Mutating a minibinder against an Asp23/Gls24 family protein

The binder covers an exposed strand of its target, together with the side of a neighbouring helix and the loop that follows the strand, a surface that mixes nonpolar and charged side chains. The target is an Asp23/Gls24 family protein from Actinomycetes, and the sequence shown may be one domain of it.

Target sequence: MTTEELAQQVAAAVRAHPAVARLDGGAFGAVATYLPGRRLVGVRIGEGDEPVEVAVVLHADQPIPEVVRALRRDVSRICGGAAVDITVSDLAIPDEA

Starting minibinder, 63 residues: SITIIYPDNGEAEIRIGDVEMTIPSEDLLKVTLERIGKGWYRFTLEYLENGEYKILIHIERRR

Predicted complex (target, then binder):
């Protein structure tokens, strides 16, 4: 599985979590994967033993510690047990769609 | 705005307004975001500091 395919699989799993409002680039847009013709925001696969980085905006009414644990578990599983850094870069009010 | 970084080491690094703090991730108990007026928003953080319950309030405008 290529880094690009892995990042897409991670992004899909993160977006599927009901507490996640959207992926986000973190501070200064640094958390991203570059794909042909586009930028995948919110996931960066690390090199070597670097952690996988995920940045999200969560819905405001969510139990953040539990959500972060679930996201870490799912992303780590997809990435073969890699360490995972989760950034919550903002909260969204549910009716802001 | 609020940023919470959860490195894979059991900590939460919190930046909100001019406040920056690092606490065990389990000690960040609750974060609430409420709209309190047109374009005005209130974050409320409930957390433990050395076992003591603390509340931090940050109010900001969003456009």
């Amino acid at each position: 599985m290529t880094t690009e395919e892995l990042a897409q699989q991670v992004a899909a799993a993160v977006r599927a979590h009901p507490a996640v409002a959207r992926l986000d680039g973190g501070a200064f847009g640094a958390v991203a994967t570059y794909l042909p013709g586009r930028r995948l925001v919110g996931v960066r696969i690390g090199e070597g033993d670097e952690p996988v980085e995920v940045a999200v905006v969560l819905h405001a009414d969510q139990p953040i510690p539990e959500v972060v644990r679930a996201l870490r578990r799912d992303v780590s599983r997809i990435c073969g047990g890699a360490a995972v850094d989760i950034t919550v870069s903002d909260l969204a009010i549910p009716d802001e769609a | 705005s609020i940023t919470i970084i959860y490195p894979d080491n059991g900590e939460a690094e919190i930046r909100i307004g001019d406040v920056e703090m690092t606490i065990p991730s389990e000690d960040l108990l609750k974060v609430t975001l409420e709209r309190i007026g047109k374009g005005w928003y209130r974050f409320t953080l409930e957390y433990l500091e050395n076992g003591e319950y603390k509340i931090l309030i940050h109010i900001e405008r969003r456009r």

All structures and binding changes described here are a computational model's predictions, not experimental observations.

At the start, the binder's first strand pairs with the target strand, binder I4 and Y6 making backbone hydrogen bonds with target V88 and I86. Its fourth and fifth strands add packing against target A60, I64, L91 and I93. Each mutant is made from the running best, initially this design, and compared with it. All mutations are in the binder.

1. What does Y6->E/L33->I do? Y6 lies against target I64, V68 and I86, and L33, in the fourth strand, against A60, L91 and I93. The modelled interaction gets much weaker, so the starting design stays. E6 keeps the backbone hydrogen bonds but packs only against V68, while I33 retains leucine's partners and binder I4 now meets I64. A charge on a nonpolar patch is the likelier problem, though the two mutations are not separated.

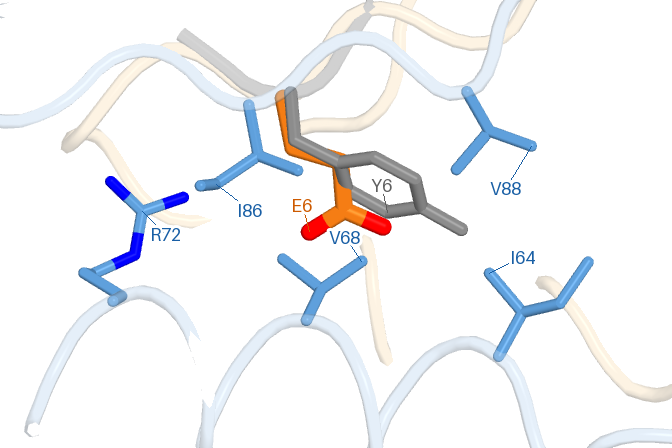
Y6->E beside target I64, V68, R72, I86 and V88, with the old side chain gray, the new one orange and target residues blue. Each close-up shows one of several predicted models, with close polar atoms joined by dashes; the text counts only contacts that most of the models share.

2. How does Y6->N/R62->H fare? Y6 covers that same patch, and R62, in the binder's tail, forms a salt bridge with target D90. The pair is predicted to diminish binding and is dropped. N6 touches V68 and I86 and adds a hydrogen bond to the I86 backbone, but misses I64. H62 makes no lasting contact. Either the small polar side chain or the lost salt bridge could be responsible.

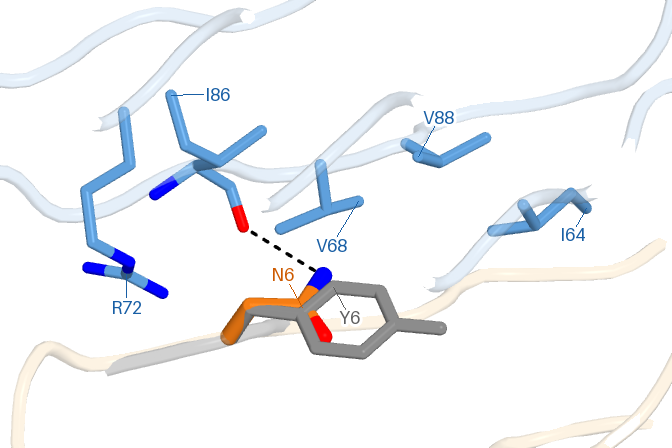
Y6->N with target I64, V68, R72, I86 and V88.

3. What follows from I2->M/Y6->V? I2, early in the first strand, rests on target L91, and Y6 on I64, V68 and I86. Predicted affinity is essentially unchanged, and the starting design remains the running best. M2 spreads across V88, D90 and L91, while V6 packs only against V68. Valine may be tolerated because it is nonpolar and suits a strand, or methionine may be offsetting a loss.

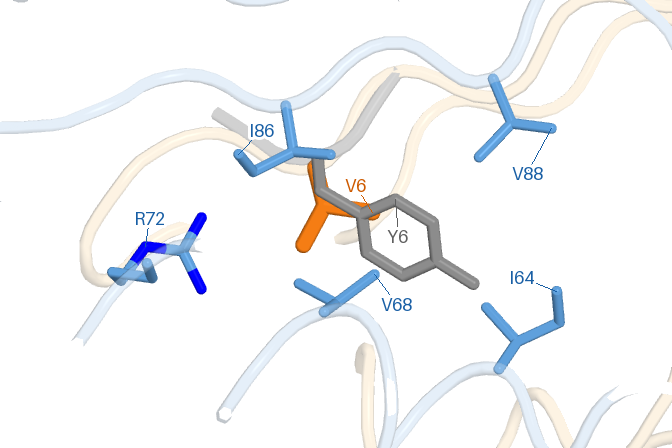
Y6->V with target I64, V68, R72, I86 and V88.

4. What happens with P7->R? P7 ends the first strand, its backbone hydrogen-bonded to target R72. The mutation is expected to enhance affinity and is carried forward. R7 keeps that bond and forms a salt bridge with target D85, and binder Y6 gains contact with V88. Binder D8, however, loses its salt bridge with R72 and sits near the like-charged D85. The benefit may come from reaching D85, from removing a proline that fits strands poorly, or both.

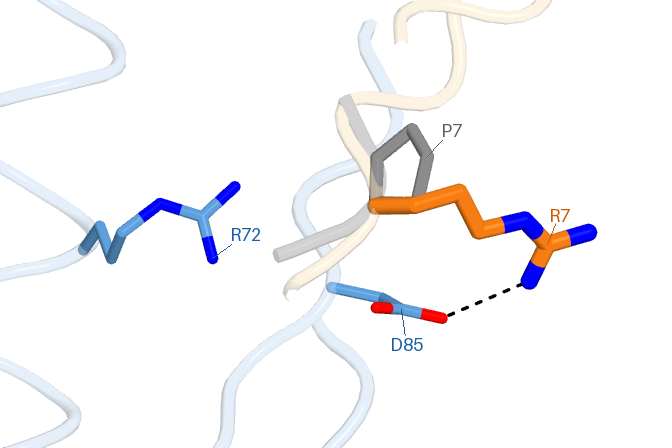
P7->R with target R72 and D85.

5. Does I2->L/E26->R make a difference? In the running best, I2 only grazes target V88, S89 and D90, and loop residue E26 has no stable partner on the target. The predicted effect is positive, and both mutations are kept. L2 settles against L91, while R26 makes no lasting contact either. Nonpolar packing could explain the gain, but so could a longer-range effect of reversing the charge when the target is acidic overall.

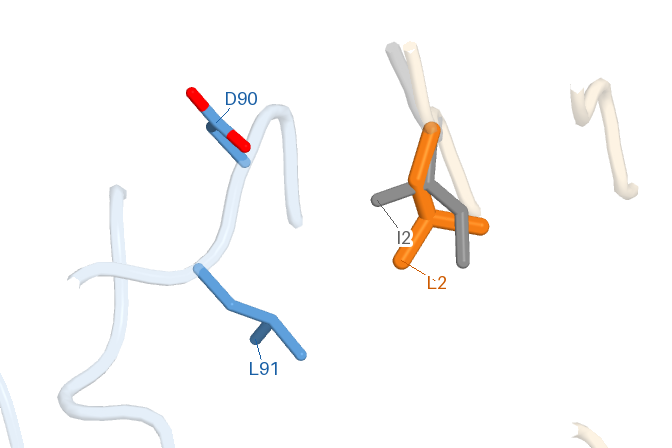
I2->L with target D90 and L91.

6. What is the effect of R7->Q/L33->E? R7 bonds with target R72 and D85, and L33 sits against A60, L91 and I93. This mutant is expected to reduce affinity and is set aside. Q7 touches D85 but loses the salt bridge and the bond to R72. E33 still meets L91 and I93, and hydrogen-bonds to the L91 backbone, but brings its negative charge close to target D90. That repulsion and the losses at position 7 may both contribute.

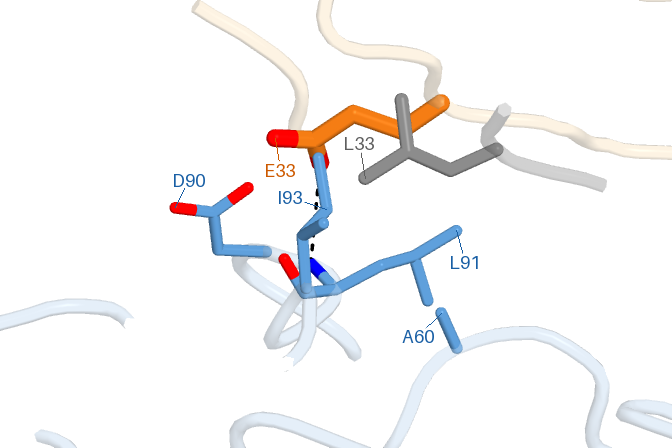
L33->E with target A60, D90, L91 and I93.

7. How does I4->F/R7->P compare? I4 pairs through its backbone with target V88, and R7 bonds with R72 and D85. The predicted effect is strongly negative, and the running best stands. F4 keeps the pairing and packs against V88. P7 gives up the D85 salt bridge, and binder L2 and Y6 lose their contacts with L91 and V88, respectively. Restoring proline probably undoes the earlier gain, and the bulky ring may also unsettle its neighbours.

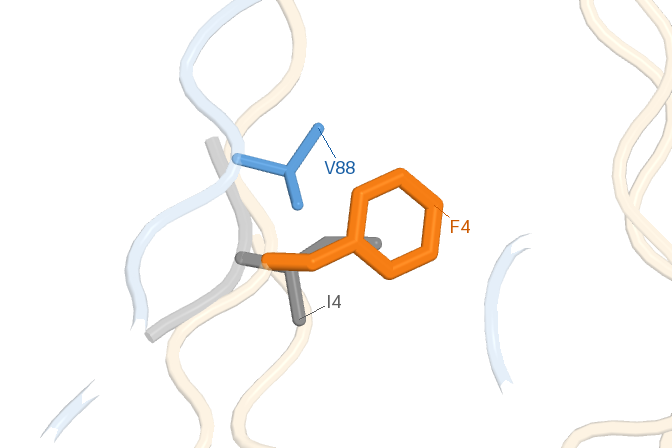
I4->F with target V88.

8. What does Y41->F change? Y41, in the fifth strand, touches target I93 and E96 and hydrogen-bonds to E96. The modelled interaction is about as strong as before, so tyrosine stays. F41 holds on to I93 but lets go of E96. The hydroxyl's bond therefore seems to add little, as is common where water can supply the same interaction.

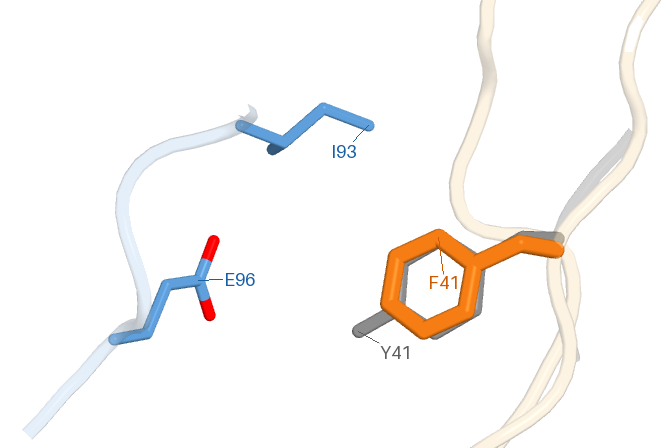
Y41->F with target I93 and E96.

9. Where does L2->M/Y6->W lead? L2 rests on target L91, and Y6 currently on V68, I86 and V88. The pair is predicted to boost binding and becomes the running best. M2 lies against D90, while W6 spans I64, V68 and V88 with its backbone bonds to R72 and I86 intact. The larger ring plausibly covers more of the nonpolar surface between helix and strand, although methionine's share cannot be separated out.

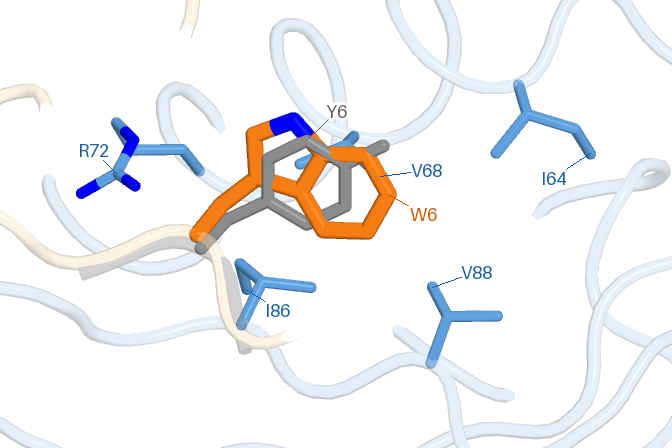
Y6->W with target I64, V68, R72, I86 and V88.

10. What comes of T3->N/K38->E? T3, in the first strand, only brushes target T87, V88 and S89, and loop residue K38 makes no lasting contact. Predicted binding holds level, and neither mutation is kept. N3 skims the same residues plus A27, E38 finds no partner, and binder M2 picks up V88. Both mutated side chains appear peripheral to the interface.

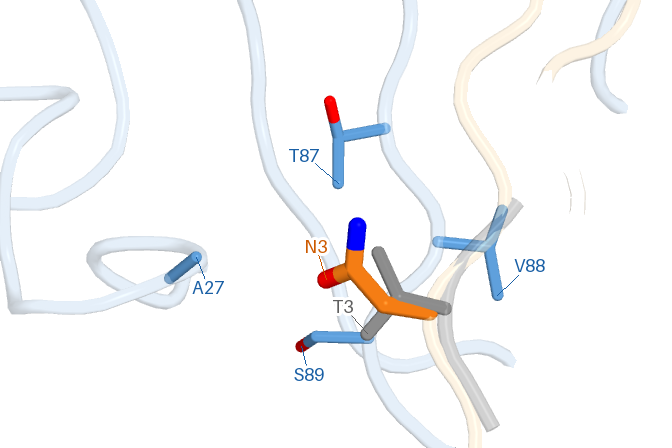
T3->N with target A27, T87, V88 and S89.

11. How does the design respond to L33->K/E34->I? L33 lies against target L91 and I93, and its strand neighbour E34 scarcely reaches I93. These mutations are expected to reduce affinity sharply and are discarded. The mutant cannot be placed reliably on the target, so no contacts explain the result. Lysine may be unwelcome on this nonpolar surface, echoing glutamate at the same position, but a role for I34 cannot be excluded.

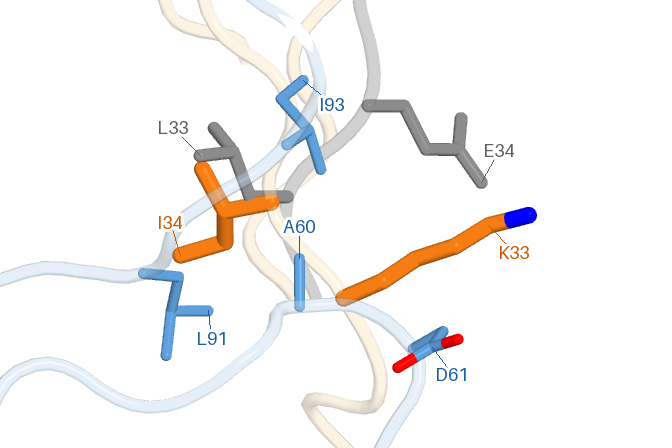
L33->K/E34->I laid onto the earlier design's pose, with target A60, D61, L91 and I93.

12. What does reversing a charge with D8->R do? D8, in the loop after the first strand, forms a salt bridge with target R72, touches A83 and bonds through its backbone to D85. The predicted effect is neutral, and aspartate remains. R8 loses the salt bridge but keeps the other contacts, touches P51 and hydrogen-bonds to the D49 backbone. The new contacts may replace the bridge, or it may contribute little.

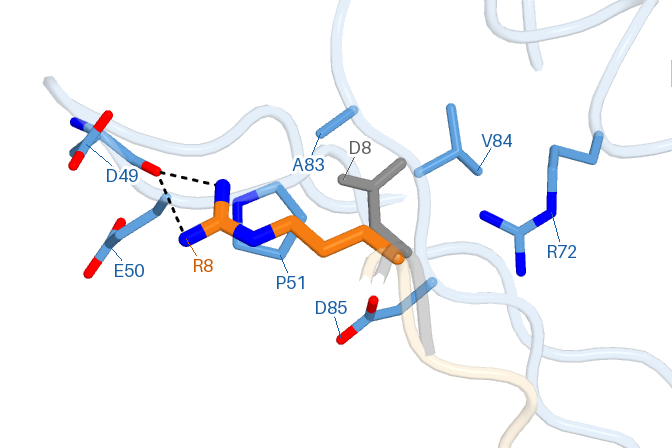
D8->R with target D49, P51, R72, A83 and D85 among the residues drawn.

13. How does R7->Y turn out? R7 has a salt bridge with target D85 and a backbone hydrogen bond to R72. Expected affinity is about the same, so arginine is retained. Y7 preserves the backbone bond and lies against D85, while binder D8 gains a bond to the V84 backbone. A positive charge thus seems unnecessary here, which suggests that the earlier gain owes something to replacing proline.

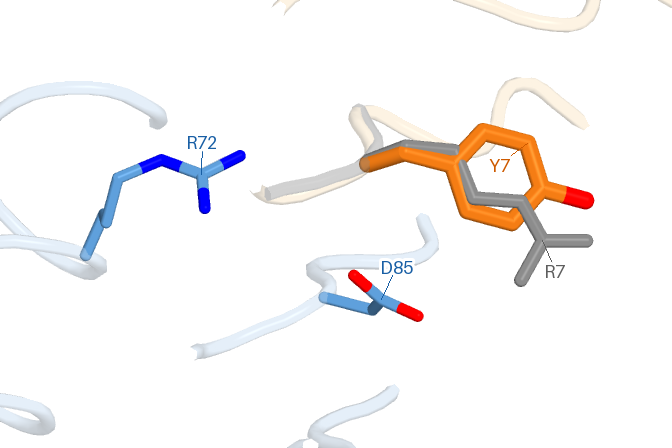
R7->Y with target R72 and D85.

14. Does R63->H alter anything? R63 ends the binder's chain and has no stable contact with the target. The modelled interaction hardly shifts, and the running best is unchanged. H63 also finds no partner, which probably explains the indifference.

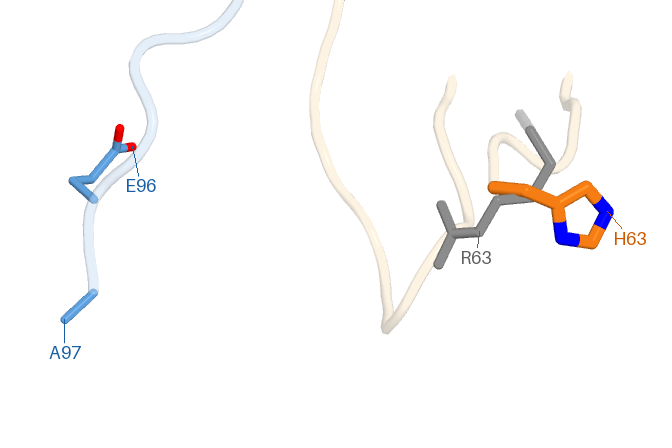
R63->H with target E96 and A97.

15. What results from I4->W/R35->L? I4 pairs with the backbone of target V88, and R35, in the fourth strand, only grazes I93. The mutant is predicted to diminish binding greatly and is not kept. No dependable bound arrangement emerges, so contacts cannot show why. As with phenylalanine, a large ring at position 4 may crowd the paired strands or the binder's own core, though neither ring is tested alone.

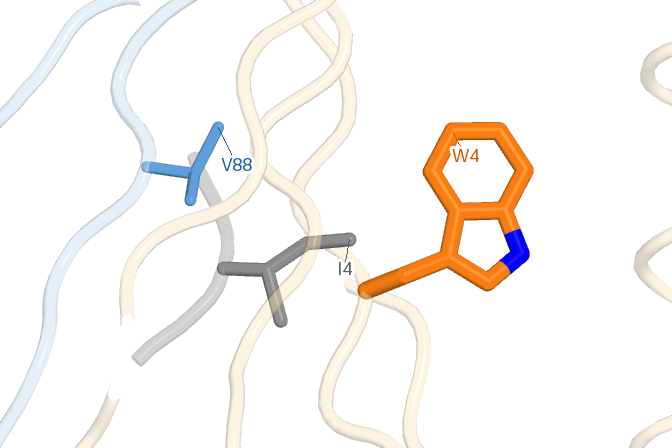
I4->W laid onto the earlier design's pose, with target V88.

16. What about R35->I? R35 makes only glancing contact with target I93. Predicted binding stays much the same, and the mutation is not adopted. I35 packs against I93 and binder M2 reaches V88, apparently to little effect. Tolerance of a nonpolar residue here points toward tryptophan as the main trouble in the previous mutant.

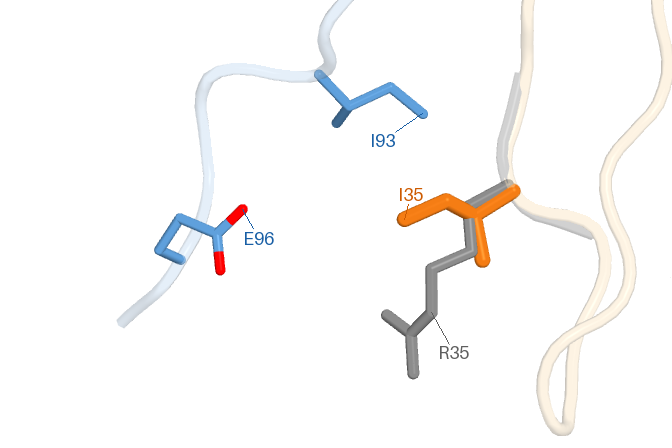
R35->I with target I93 and E96.

The best design overall is mutant 9, which carries I2->M/Y6->W/P7->R/E26->R relative to the start. Its interface is modelled with confidence, and its predicted binding is far stronger than the starting design's.

Final sequence: SMTIIWRDNGEAEIRIGDVEMTIPSRDLLKVTLERIGKGWYRFTLEYLENGEYKILIHIERRR

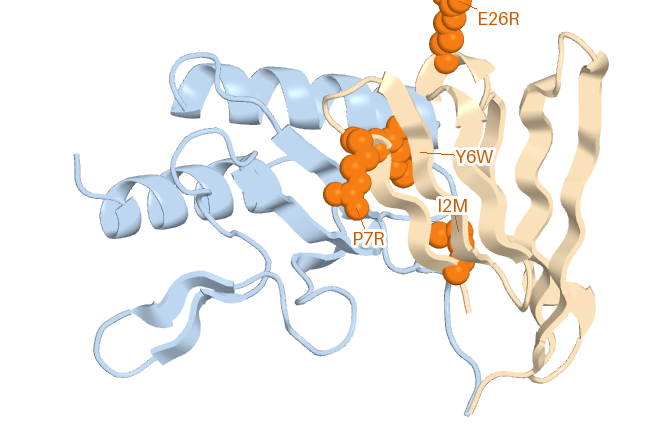
The final complex, with the target pale blue, the binder pale orange and the side chains that differ from the start as orange spheres.

The predictions favor a binder that pairs a strand with target I86 and V88, through the backbone at positions 6 and 4, and covers the nonpolar surface alongside. Binder position 6 does best with a large nonpolar side chain, with tryptophan reaching target I64, V68 and V88. Position 4 appears to suit isoleucine, position 2 accepts methionine or leucine, and position 7 takes arginine or tyrosine against target D85. Nonpolar side chains at binder positions 33, 41 and 43 cover target L91 and I93, and binder V31 meets I64, though positions 31 and 43 are untested. At the edges, binder D8 and R62 form salt bridges with target R72 and D90, and the first of these seems replaceable.

The predictions disfavor small polar or acidic residues at position 6, either charge at position 33, bulky rings at position 4 and proline at position 7. Only the proline warning rests on a single mutation, while the others are inferred from mutations made in pairs.